# Mutations in a minibinder against an Alistipes DUF1573 protein

The binder covered a surface made largely of β-strands, where exposed tryptophan, phenylalanine and tyrosine side chains lay among charged residues. This surface belonged to a DUF1573 domain-containing protein from uncultured Alistipes sp.

Target sequence: MRNRRFPPRRTVLAAASALLLSATACRHSAPALPVAGPCFALTDSVLRCGGADTLRLGRLRAGEMAASSFRLRNDSDKPLVLTGKERSCGCTELQFDNRPLLPGEERGARLTFESGGLYGWQFKTVELHFAGAERAFRLYVEAEVE

Starting minibinder, 85 residues: GYNIEVDRNDENTVVVTPDKPMTASDIRKIAKETIKEYGVTSVIFAFPAGAAARIFKNGIVKVSLSERPDGDEQNRELLELARSQ

Folding the sequences together gives this model.
């Protein structure tokens, strides 16, 4: 959540403003991830039967770290809460906010891939477990490391 | 068993998700049959422990090994698959 407009309450007395700023200066929110990249739909079928989508990172030089944005959209009628992640490789890291993903809501996610020590075609799996789903969603991560 | 689904992000690829390790011989057989049946140019096998193989219609094979200990058996079969090309 980014807010570039922080108009100070400059008409407030300095002492009162200091107290209000103290109460309102608790900025604990992390910046929202960009809502960009491919959209992967979590449909009723995917949530009940399982399903997968592939995030293609393209070509990387060995030792590079790739970061890629994508979006998850809840195309079901139930709230979804990410409760677990399982990886086939420590080289992948998923960032996704844990608050409930409401029906119809779309939310940004970010995947980073560390190519160090890897070479050639790479195809990794991140399993996402949601409360509200019977089966995990599988995110495949594909890259060519040269 | 195994499940088969067309890749939602590439209509020319089918993804096979086996329940357990497969031999190189079975992988080659299923890939050939799947390419013919679905009319696709490649098949990806995504194994439970995270090992993967991609077999193209033209016979090219690419493999991605698992770092998990329970992937060791499948890794050996994938290395055999890649060497026999």
């Amino acid at each position: 959540m980014r807010n570039r407009r922080f108009p100070p309450r400059r008409t407030v007395l300095a002492a009162a403003s200091a107290l209000l700023l103290s109460a309102t200066a608790c900025r604990h929110s992390a910046p929202a991830l960009p809502v960009a990249g491919p959209c992967f739909a979590l449909t009723d079928s995917v949530l009940r039967c399982g399903g997968a989508d592939t995030l293609r990172l393209g070509r990387l030089r060995a030792g590079e770290m790739a970061a890629s944005s994508f979006r998850l959209r809840n195309d079901s009628d139930k709230p979804l809460v990410l409760t677990g992640k399982e990886r086939s490789c420590g080289c992948t890291e998923l960032q996704f906010d844990n608050r409930p993903l409401l029906p119809g809501e779309e939310r940004g996610a970010r995947l980073t891939f560390e190519s160090g020590g890897l070479y050639g075609w790479q195809f990794k799996t991140v399993e996402l477990h949601f409360a509200g789903a019977e089966r995990a969603f599988r995110l495949y991560v594909e890259a060519e490391v040269e | 068993g195994y499940n088969i689904e067309v890749d939602r992000n590439d209509e020319n690829t089918v993804v096979v998700t086996p329940d357990k390790p497969m031999t190189a011989s079975d992988i080659r057989k299923i890939a050939k049959e799947t390419i013919k049946e679905y009319g696709v140019t490649s098949v990806i096998f995504a194994f439970p422990a995270g090992a993967a193989a991609r077999i193209f219609k033209n016979g090219i094979v690419k493999v991605s090994l698992s770092e998990r200990p329970d992937g060791d058996e499948q890794n050996r079969e994938l290395l055999e698959l890649a060497r026999s090309q």

All structures and outcomes came from computation, and none was measured in the laboratory. At each step, a script placed two mutations in the current lead, initially the starting design. Target residues are labelled as such, and all others belong to the binder.

## Step 1: Gly50→Glu and Ser64→Tyr

Gly50, in strand 4, grazed target Ser88 and Phe123. Ser64, in strand 5, lay against target Trp121, Gln122 and Phe123, hydrogen-bonding to the backbone of the last. The variant ranked lower. Glu50 met target Ser88, while Tyr64 traded the backbone bond for one to target Lys124. The ring may have been too bulky here.

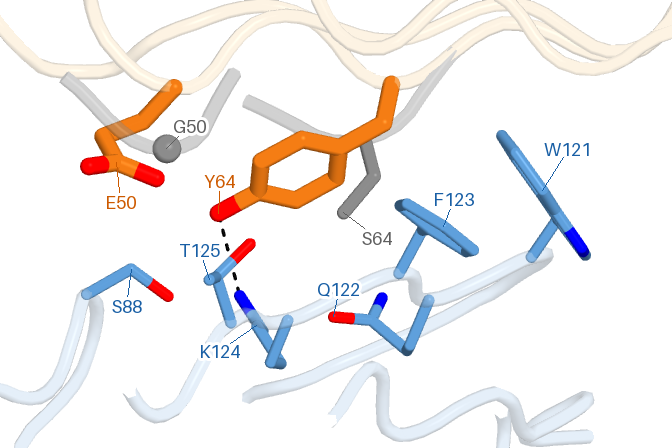
Ser64→Tyr and Gly50→Glu near target Ser88, Trp121 and Lys124, with old side chains gray, new ones orange and target residues blue. Only one of the repeated predictions is pictured each time, with dashes for its possible hydrogen bonds; the discussion ignores those that don't recur across predictions.

## Step 2: Val15→Arg and Glu67→Pro

Val15, in strand 2, rested on target Tyr140, and loop residue Glu67 on target Cys89. The predicted effect was negative. The binder could not be placed reliably, perhaps because of the long, charged side chain at a nonpolar contact or a stiffened loop.

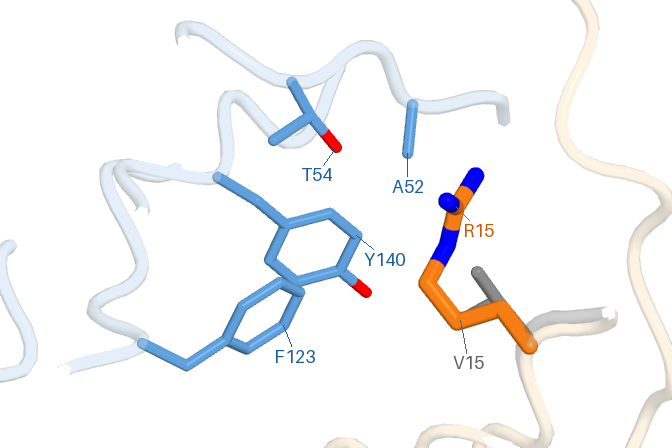
Val15→Arg near target Phe123 and Tyr140.

## Step 3: Ala46→Trp and Lys62→Ile

Ala46, in strand 3, touched target Tyr140. Lys62, in strand 5, lay along target Trp121 and formed a salt bridge with target Glu144. This pair came out far behind in the prediction. No dependable binding mode emerged, and tryptophan may have overfilled the space left by alanine.

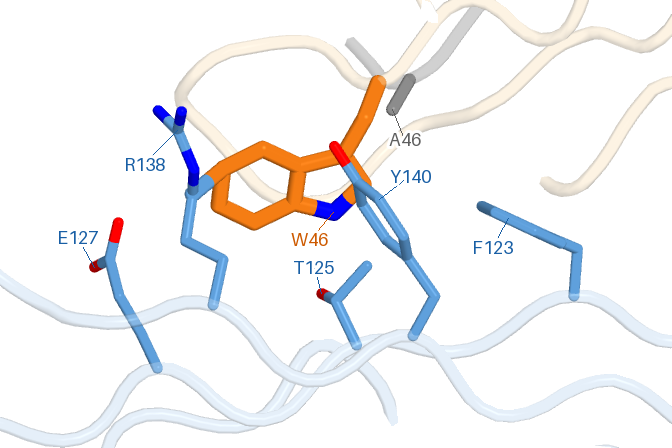
Ala46→Trp near target Phe123, Arg138 and Tyr140.

## Step 4: Asp7→Ala and Ala52→Lys

Asp7, in strand 1, formed a salt bridge with target Arg56, and Ala52, in strand 4, sat against target Trp121 and Phe123. Computed binding went down. The binder shifted, Ala7 made no lasting contact, and Asp10 took over its bridge. Lys52 added hydrogen bonds to target Thr125 and the Phe123 backbone, but its length and charge may have suited the aromatic patch poorly.

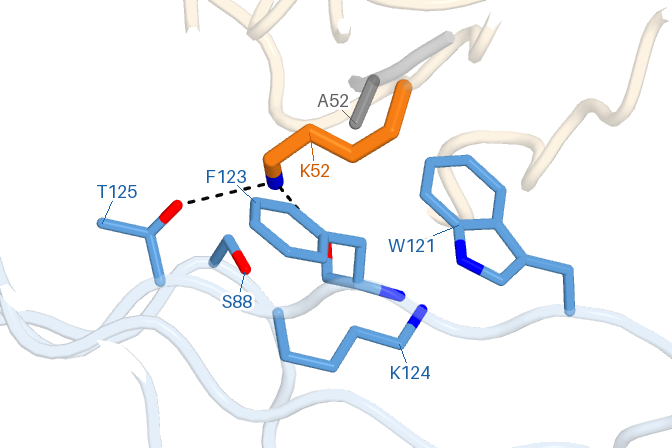
Ala52→Lys near target Trp121, Phe123 and Thr125.

## Step 5: Glu5→Val and Ala52→Asp

Glu5, in strand 1, paired with target Arg138, while the Ala52 methyl group met target Trp121 and Phe123. The variant was predicted to bind more weakly. Its placement was uncertain, and either removing a salt bridge or setting a carboxylate against aromatic rings could have been responsible.

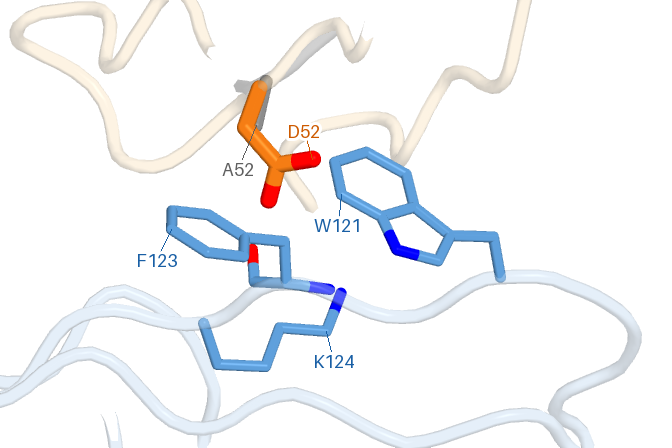
Ala52→Asp near target Trp121 and Phe123, with the variant superimposed on the earlier design's pose.

## Step 6: Thr34→Ser and Ala49→Ser

Thr34, in helix 1, had no persistent target contact, and loop residue Ala49 only brushed target Ser88. The variant ranked far higher and became the current lead. Neither serine gained a contact. Elsewhere, Arg68 reached target Arg87, and Asn9 lost its hydrogen bond to the backbone of target Thr54. These small changes did not explain so large a gain.

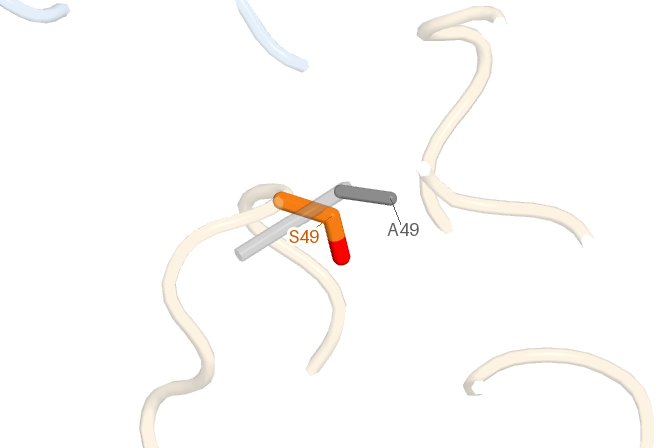
Ala49→Ser, with no target residue near enough to be drawn.

## Step 7: Leu65→Trp and Ser66→Thr

In the loop after strand 5, the Leu65 backbone hydrogen-bonded to target Lys124, and Ser66 skimmed target Ser88. The mutations had a negative predicted effect. Both contacts persisted and the tryptophan found no new partner, leaving the decline unexplained.

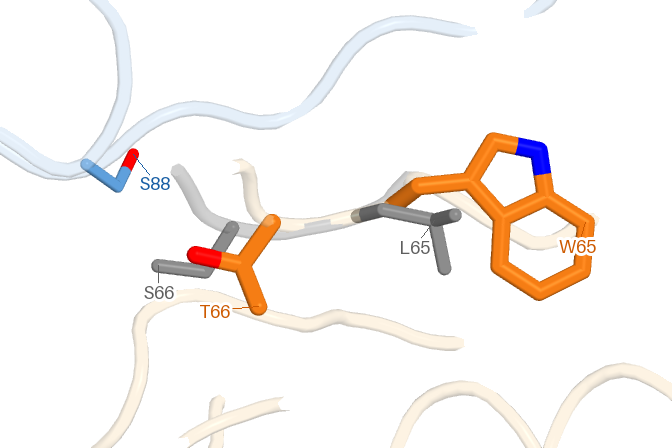
Leu65→Trp and Ser66→Thr near target Ser88.

## Step 8: Ala52→Ser and Lys62→Tyr

Both original residues touched target Trp121, with Ala52 also meeting target Phe123 and Lys62 pairing with target Glu144. Computed binding went down sharply. The aromatic contacts remained and the Phe47 backbone gained a hydrogen bond to target Arg138, but the salt bridge disappeared. That loss, or burial of the serine hydroxyl against the rings, may have been costly.

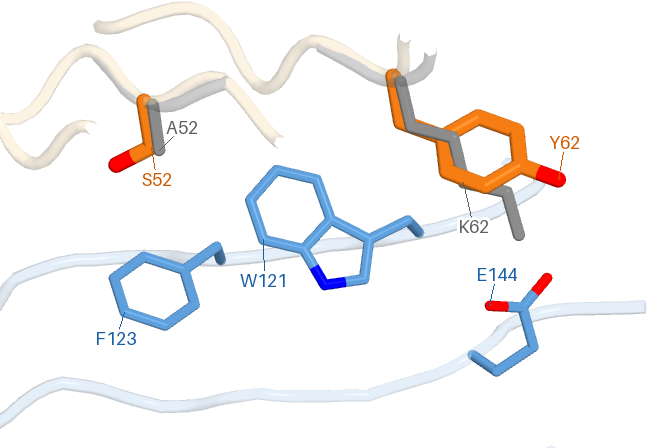
Ala52→Ser and Lys62→Tyr near target Trp121, Phe123 and Glu144.

## Step 9: Asp7→Pro and Lys62→Tyr

Asp7 and Lys62 formed salt bridges with target Arg56 and Glu144, respectively. The variant came out ahead in the prediction, and both mutations were carried forward. The bridges gave way to packing, with Pro7 on target Tyr140 and Tyr62 on target Trp121. The binder shifted, bringing Glu5 to target Tyr140 and drawing Ala46 away from it. Because Tyr62 was acceptable here, Ser52 became the likelier cause of the preceding decline.

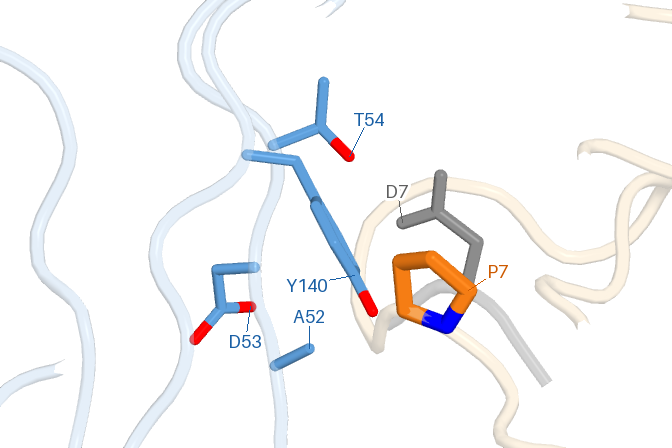
Asp7→Pro near target Thr54 and Tyr140, with the old binder superimposed on the new pose.

## Step 10: Glu5→Leu and Arg8→Phe

Glu5 now touched target Ala52, paired with target Arg138 and hydrogen-bonded to target Tyr140. Arg8, also in strand 1, formed a salt bridge with target Asp53 and bonded to the backbones of target Ala41 and Ala52. The variant ranked lower. Leu5 made no stable contact, and Phe8 lay against target Arg56 and Glu142 in a shifted complex. Nonpolar packing apparently could not replace the polar network.

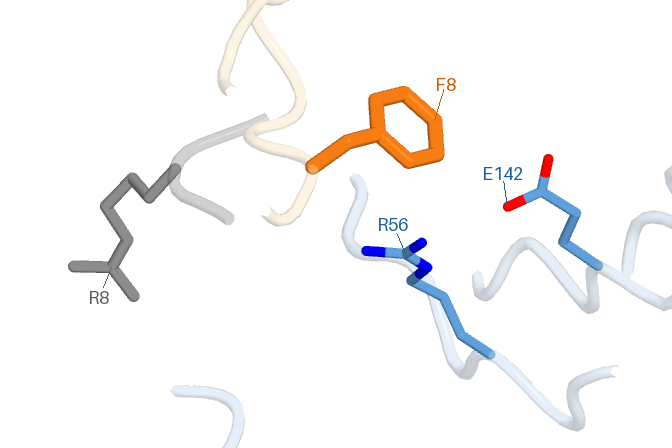
Arg8→Phe near target Arg56 and Glu142, with the old binder superimposed on the new pose.

## Step 11: Glu5→Asp and Leu65→Gln

Glu5 held target Arg138 and Tyr140, whereas Leu65 by now scarcely reached target Lys124. Computed binding was essentially unchanged, and the current lead was retained. Asp5 reproduced the glutamate's contacts, suggesting that a shorter acid sufficed. Val15 and Ala46 gained contact with target Phe123, while Ser64 lost hydrogen bonds to target Gln122 and Phe123.

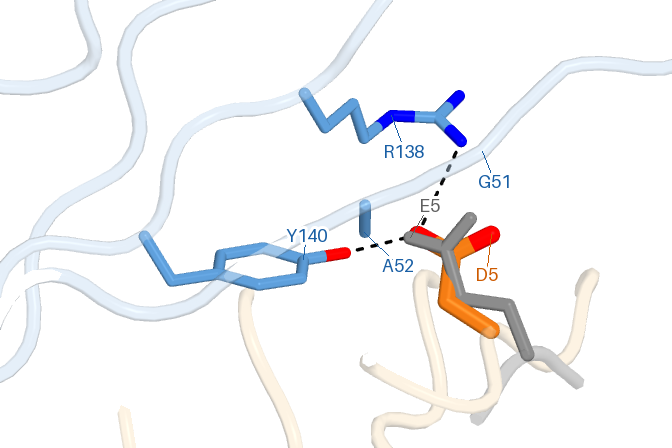
Glu5→Asp near target Ala52, Arg138 and Tyr140.

## Step 12: Ala52→Tyr and Val63→Ile

Ala52 rested on target Trp121 and Phe123, and Val63, in strand 5, lightly touched the same tryptophan. The variant was predicted to bind more weakly. Ile63 remained peripheral, while Tyr52 spread to target Ser88, Lys124 and Thr125. Ser64 lost packing on target Gln122 and its bond to target Phe123, so the ring may have won its extra contacts by crowding the site.

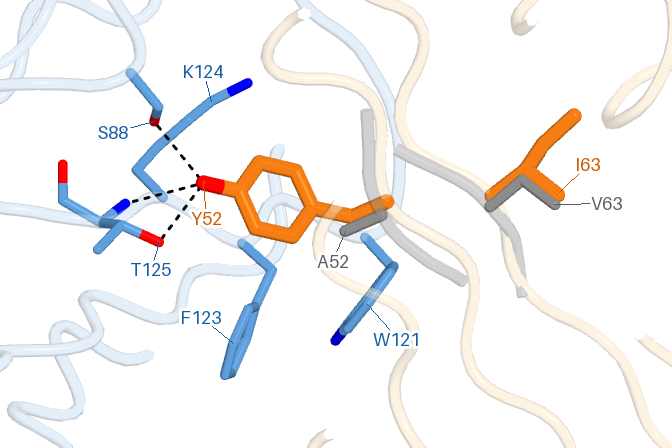
Ala52→Tyr and Val63→Ile near target Ser88, Trp121, Phe123 and Thr125.

## Step 13: Arg8→Lys and Thr17→Phe

Arg8 engaged target Ala41, Ala52 and Asp53, and Thr17, in strand 2, leaned on target Arg138. The predicted effect was strongly negative. Lys8 made only a backbone hydrogen bond to target Asp53. Phe17 extended to target Tyr140, where Glu5 lost its packing. Lysine may have been unable to mimic arginine's branched hydrogen-bond donors, or the new ring may have displaced Glu5.

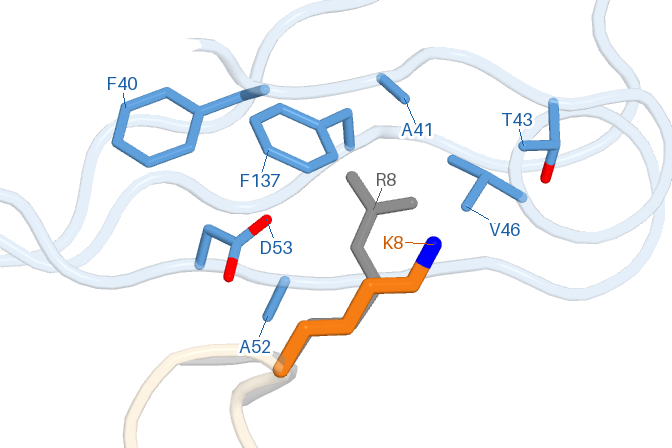
Arg8→Lys near target Ala41, Ala52 and Asp53.

## Step 14: Glu5→Val and Ile44→Trp

Glu5 bonded to target Arg138 and Tyr140, while Ile44, in strand 3, fitted against target Trp121 and Phe123. This variant ranked far lower. No reliable complex was obtained. Valine could not supply the polar bonds, and tryptophan was plausibly too large for the aromatic patch.

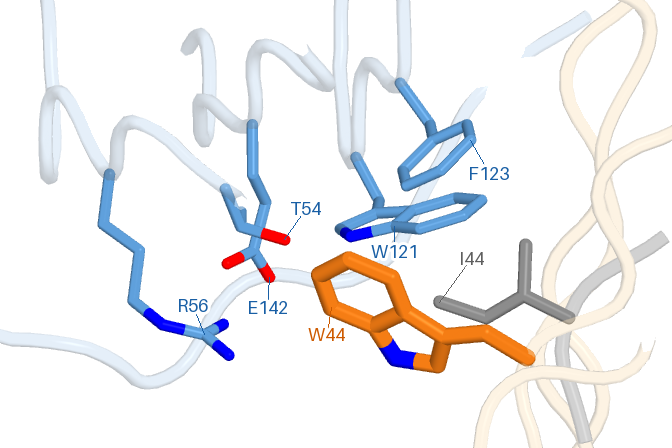
Ile44→Trp near target Trp121, Phe123 and Glu142.

## Step 15: Glu5→Asp and Arg54→Val

Glu5 paired with target Arg138, and Arg54, in strand 4, paired with target Glu142 while lying on target Trp121. The variant came out level in the prediction and was not adopted. Asp5 again preserved its contacts. Val54 kept the tryptophan contact without the salt bridge, suggesting that this bridge was dispensable.

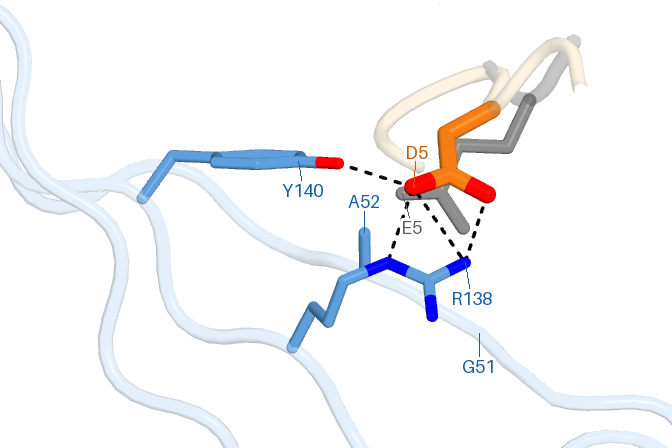
Glu5→Asp beside target Arg138 and Tyr140.

## Step 16: Pro7→Asp and Asn9→Gln

In strand 1, Pro7 sat on target Tyr140, and Asn9 made hydrogen bonds with target Thr54 and Arg56. Computed binding went up, making this variant the current lead. The restored Asp7 now paired with target Arg138 and hydrogen-bonded to target Tyr140, while Glu5 left that tyrosine and added a bridge to target Arg135. Gln9 bonded to target Thr54, Arg56 and Glu142. The broader polar network probably helped, although neither mutation was tested alone.

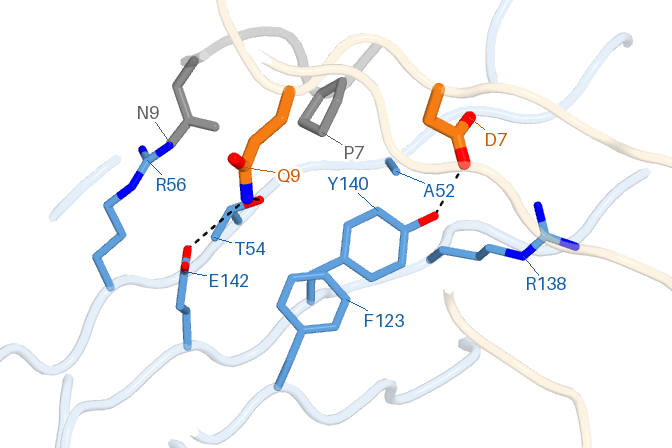
Asn9→Gln and Pro7→Asp near target Thr54, Arg56, Arg138 and Glu142, with the old binder superimposed on the new pose.

## Step 17: Ser64→Ile and Glu67→Asp

Ser64 hydrogen-bonded to target Gln122, Lys124 and the Phe123 backbone, while Glu67 grazed target Gly117 and Leu118. The pair came out behind in the prediction. Ile64 lay against target Trp121, Gln122 and Phe123 without hydrogen bonds, and Asp67 made no lasting contact. Since Ser64 had shed bonds without a net penalty in steps 11 and 15, added bulk may have mattered more.

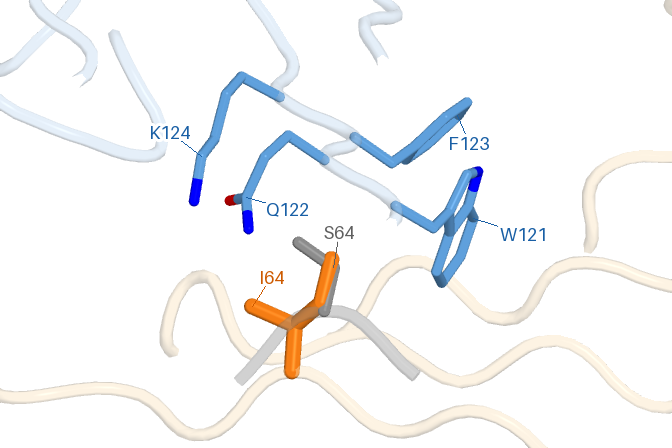
Ser64→Ile near target Trp121, Gln122, Phe123 and Lys124.

## Step 18: Ala52→Leu and Ser64→Met

Ala52 and Ser64 both touched target Trp121, and also met target Phe123 and Gln122, respectively. The variant was predicted to bind much more weakly. Leu52 retained only target Phe123, and Met64 only target Trp121. Gln9 lost target Thr54 and Arg54 lost its salt bridge, as if the larger side chains had pushed the surfaces apart.

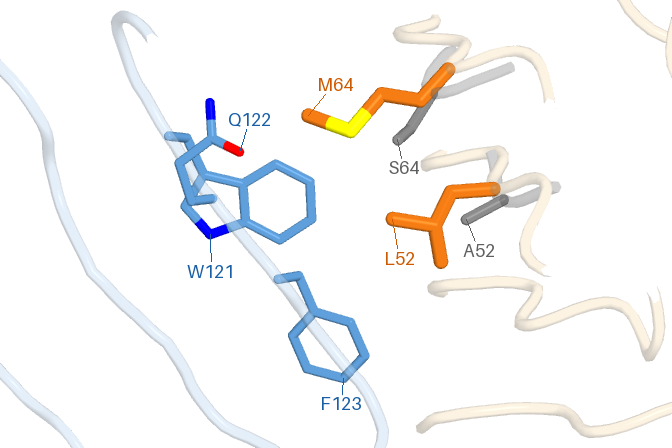
Ser64→Met and Ala52→Leu near target Trp121, Gln122 and Phe123, with the old binder superimposed on the new pose.

## Step 19: Glu5→Ser and Tyr62→Arg

Glu5 bridged target Arg135 and Arg138, and Tyr62 rested on target Trp121. The predicted effect was neutral, so the current lead stood. Ser5 hydrogen-bonded to target Arg138, while Arg62 kept the tryptophan contact and paired with target Glu144. The new salt bridge may have offset those lost.

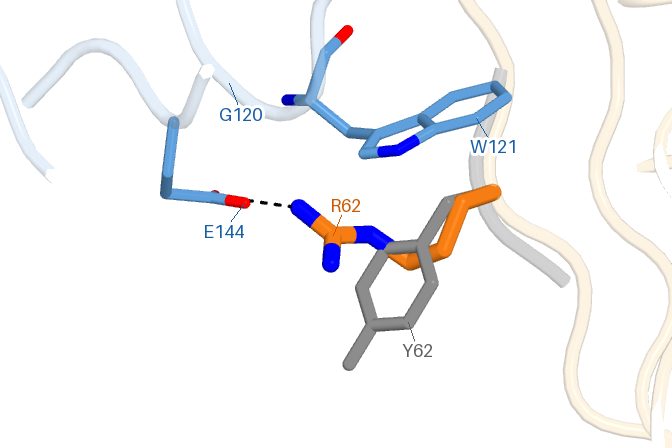
Tyr62→Arg near target Trp121 and Glu144.

## The design with Asn9→Gln, Thr34→Ser, Ala49→Ser and Lys62→Tyr

The lead from step 16 was the best overall. It ranked far higher than the starting design, and its interface was predicted with confidence.

Final sequence: GYNIEVDRQDENTVVVTPDKPMTASDIRKIAKESIKEYGVTSVIFAFPSGAAARIFKNGIVYVSLSERPDGDEQNRELLELARSQ

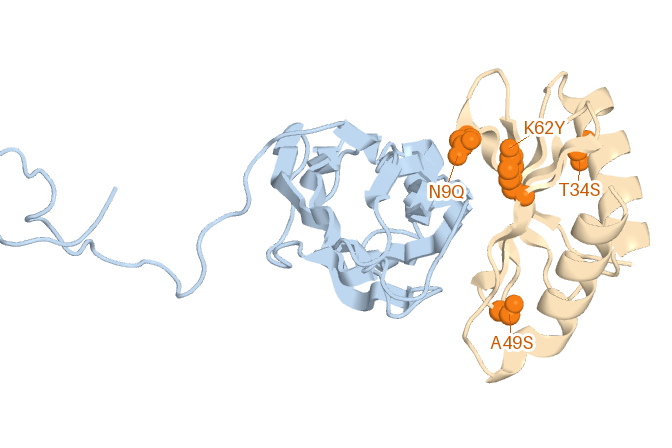
The whole final complex, with the target pale blue, the binder pale orange and side chains that differ from the start as orange spheres.

The predictions favored close packing on target Trp121, Phe123 and Tyr140 by compact side chains at Val15, Ile44, Ala52 and Ser64. Alanine at 52 and a small hydrogen-bonding residue at 64 were the most consistent preferences, although every replacement came with a second mutation. Positions 54 and 62 were more permissive, with accepted residues keeping contact with target Trp121. Ser34 and Ser49 were favored together for reasons that remained unclear.

Along strand 1, the predictions favored an acidic or small polar residue at 5, and aspartate at 7 together with glutamine at 9. These residues and Asp10 engaged target Arg56, Arg135, Arg138 and their neighbors. Arg8 was best left in place, although it was not among the final contacts. The changes to avoid, judged by the pairs that ranked lower, were nonpolar residues at 5, arginine at 15, large rings at 17, 44 or 46, and added bulk at 52 or 64.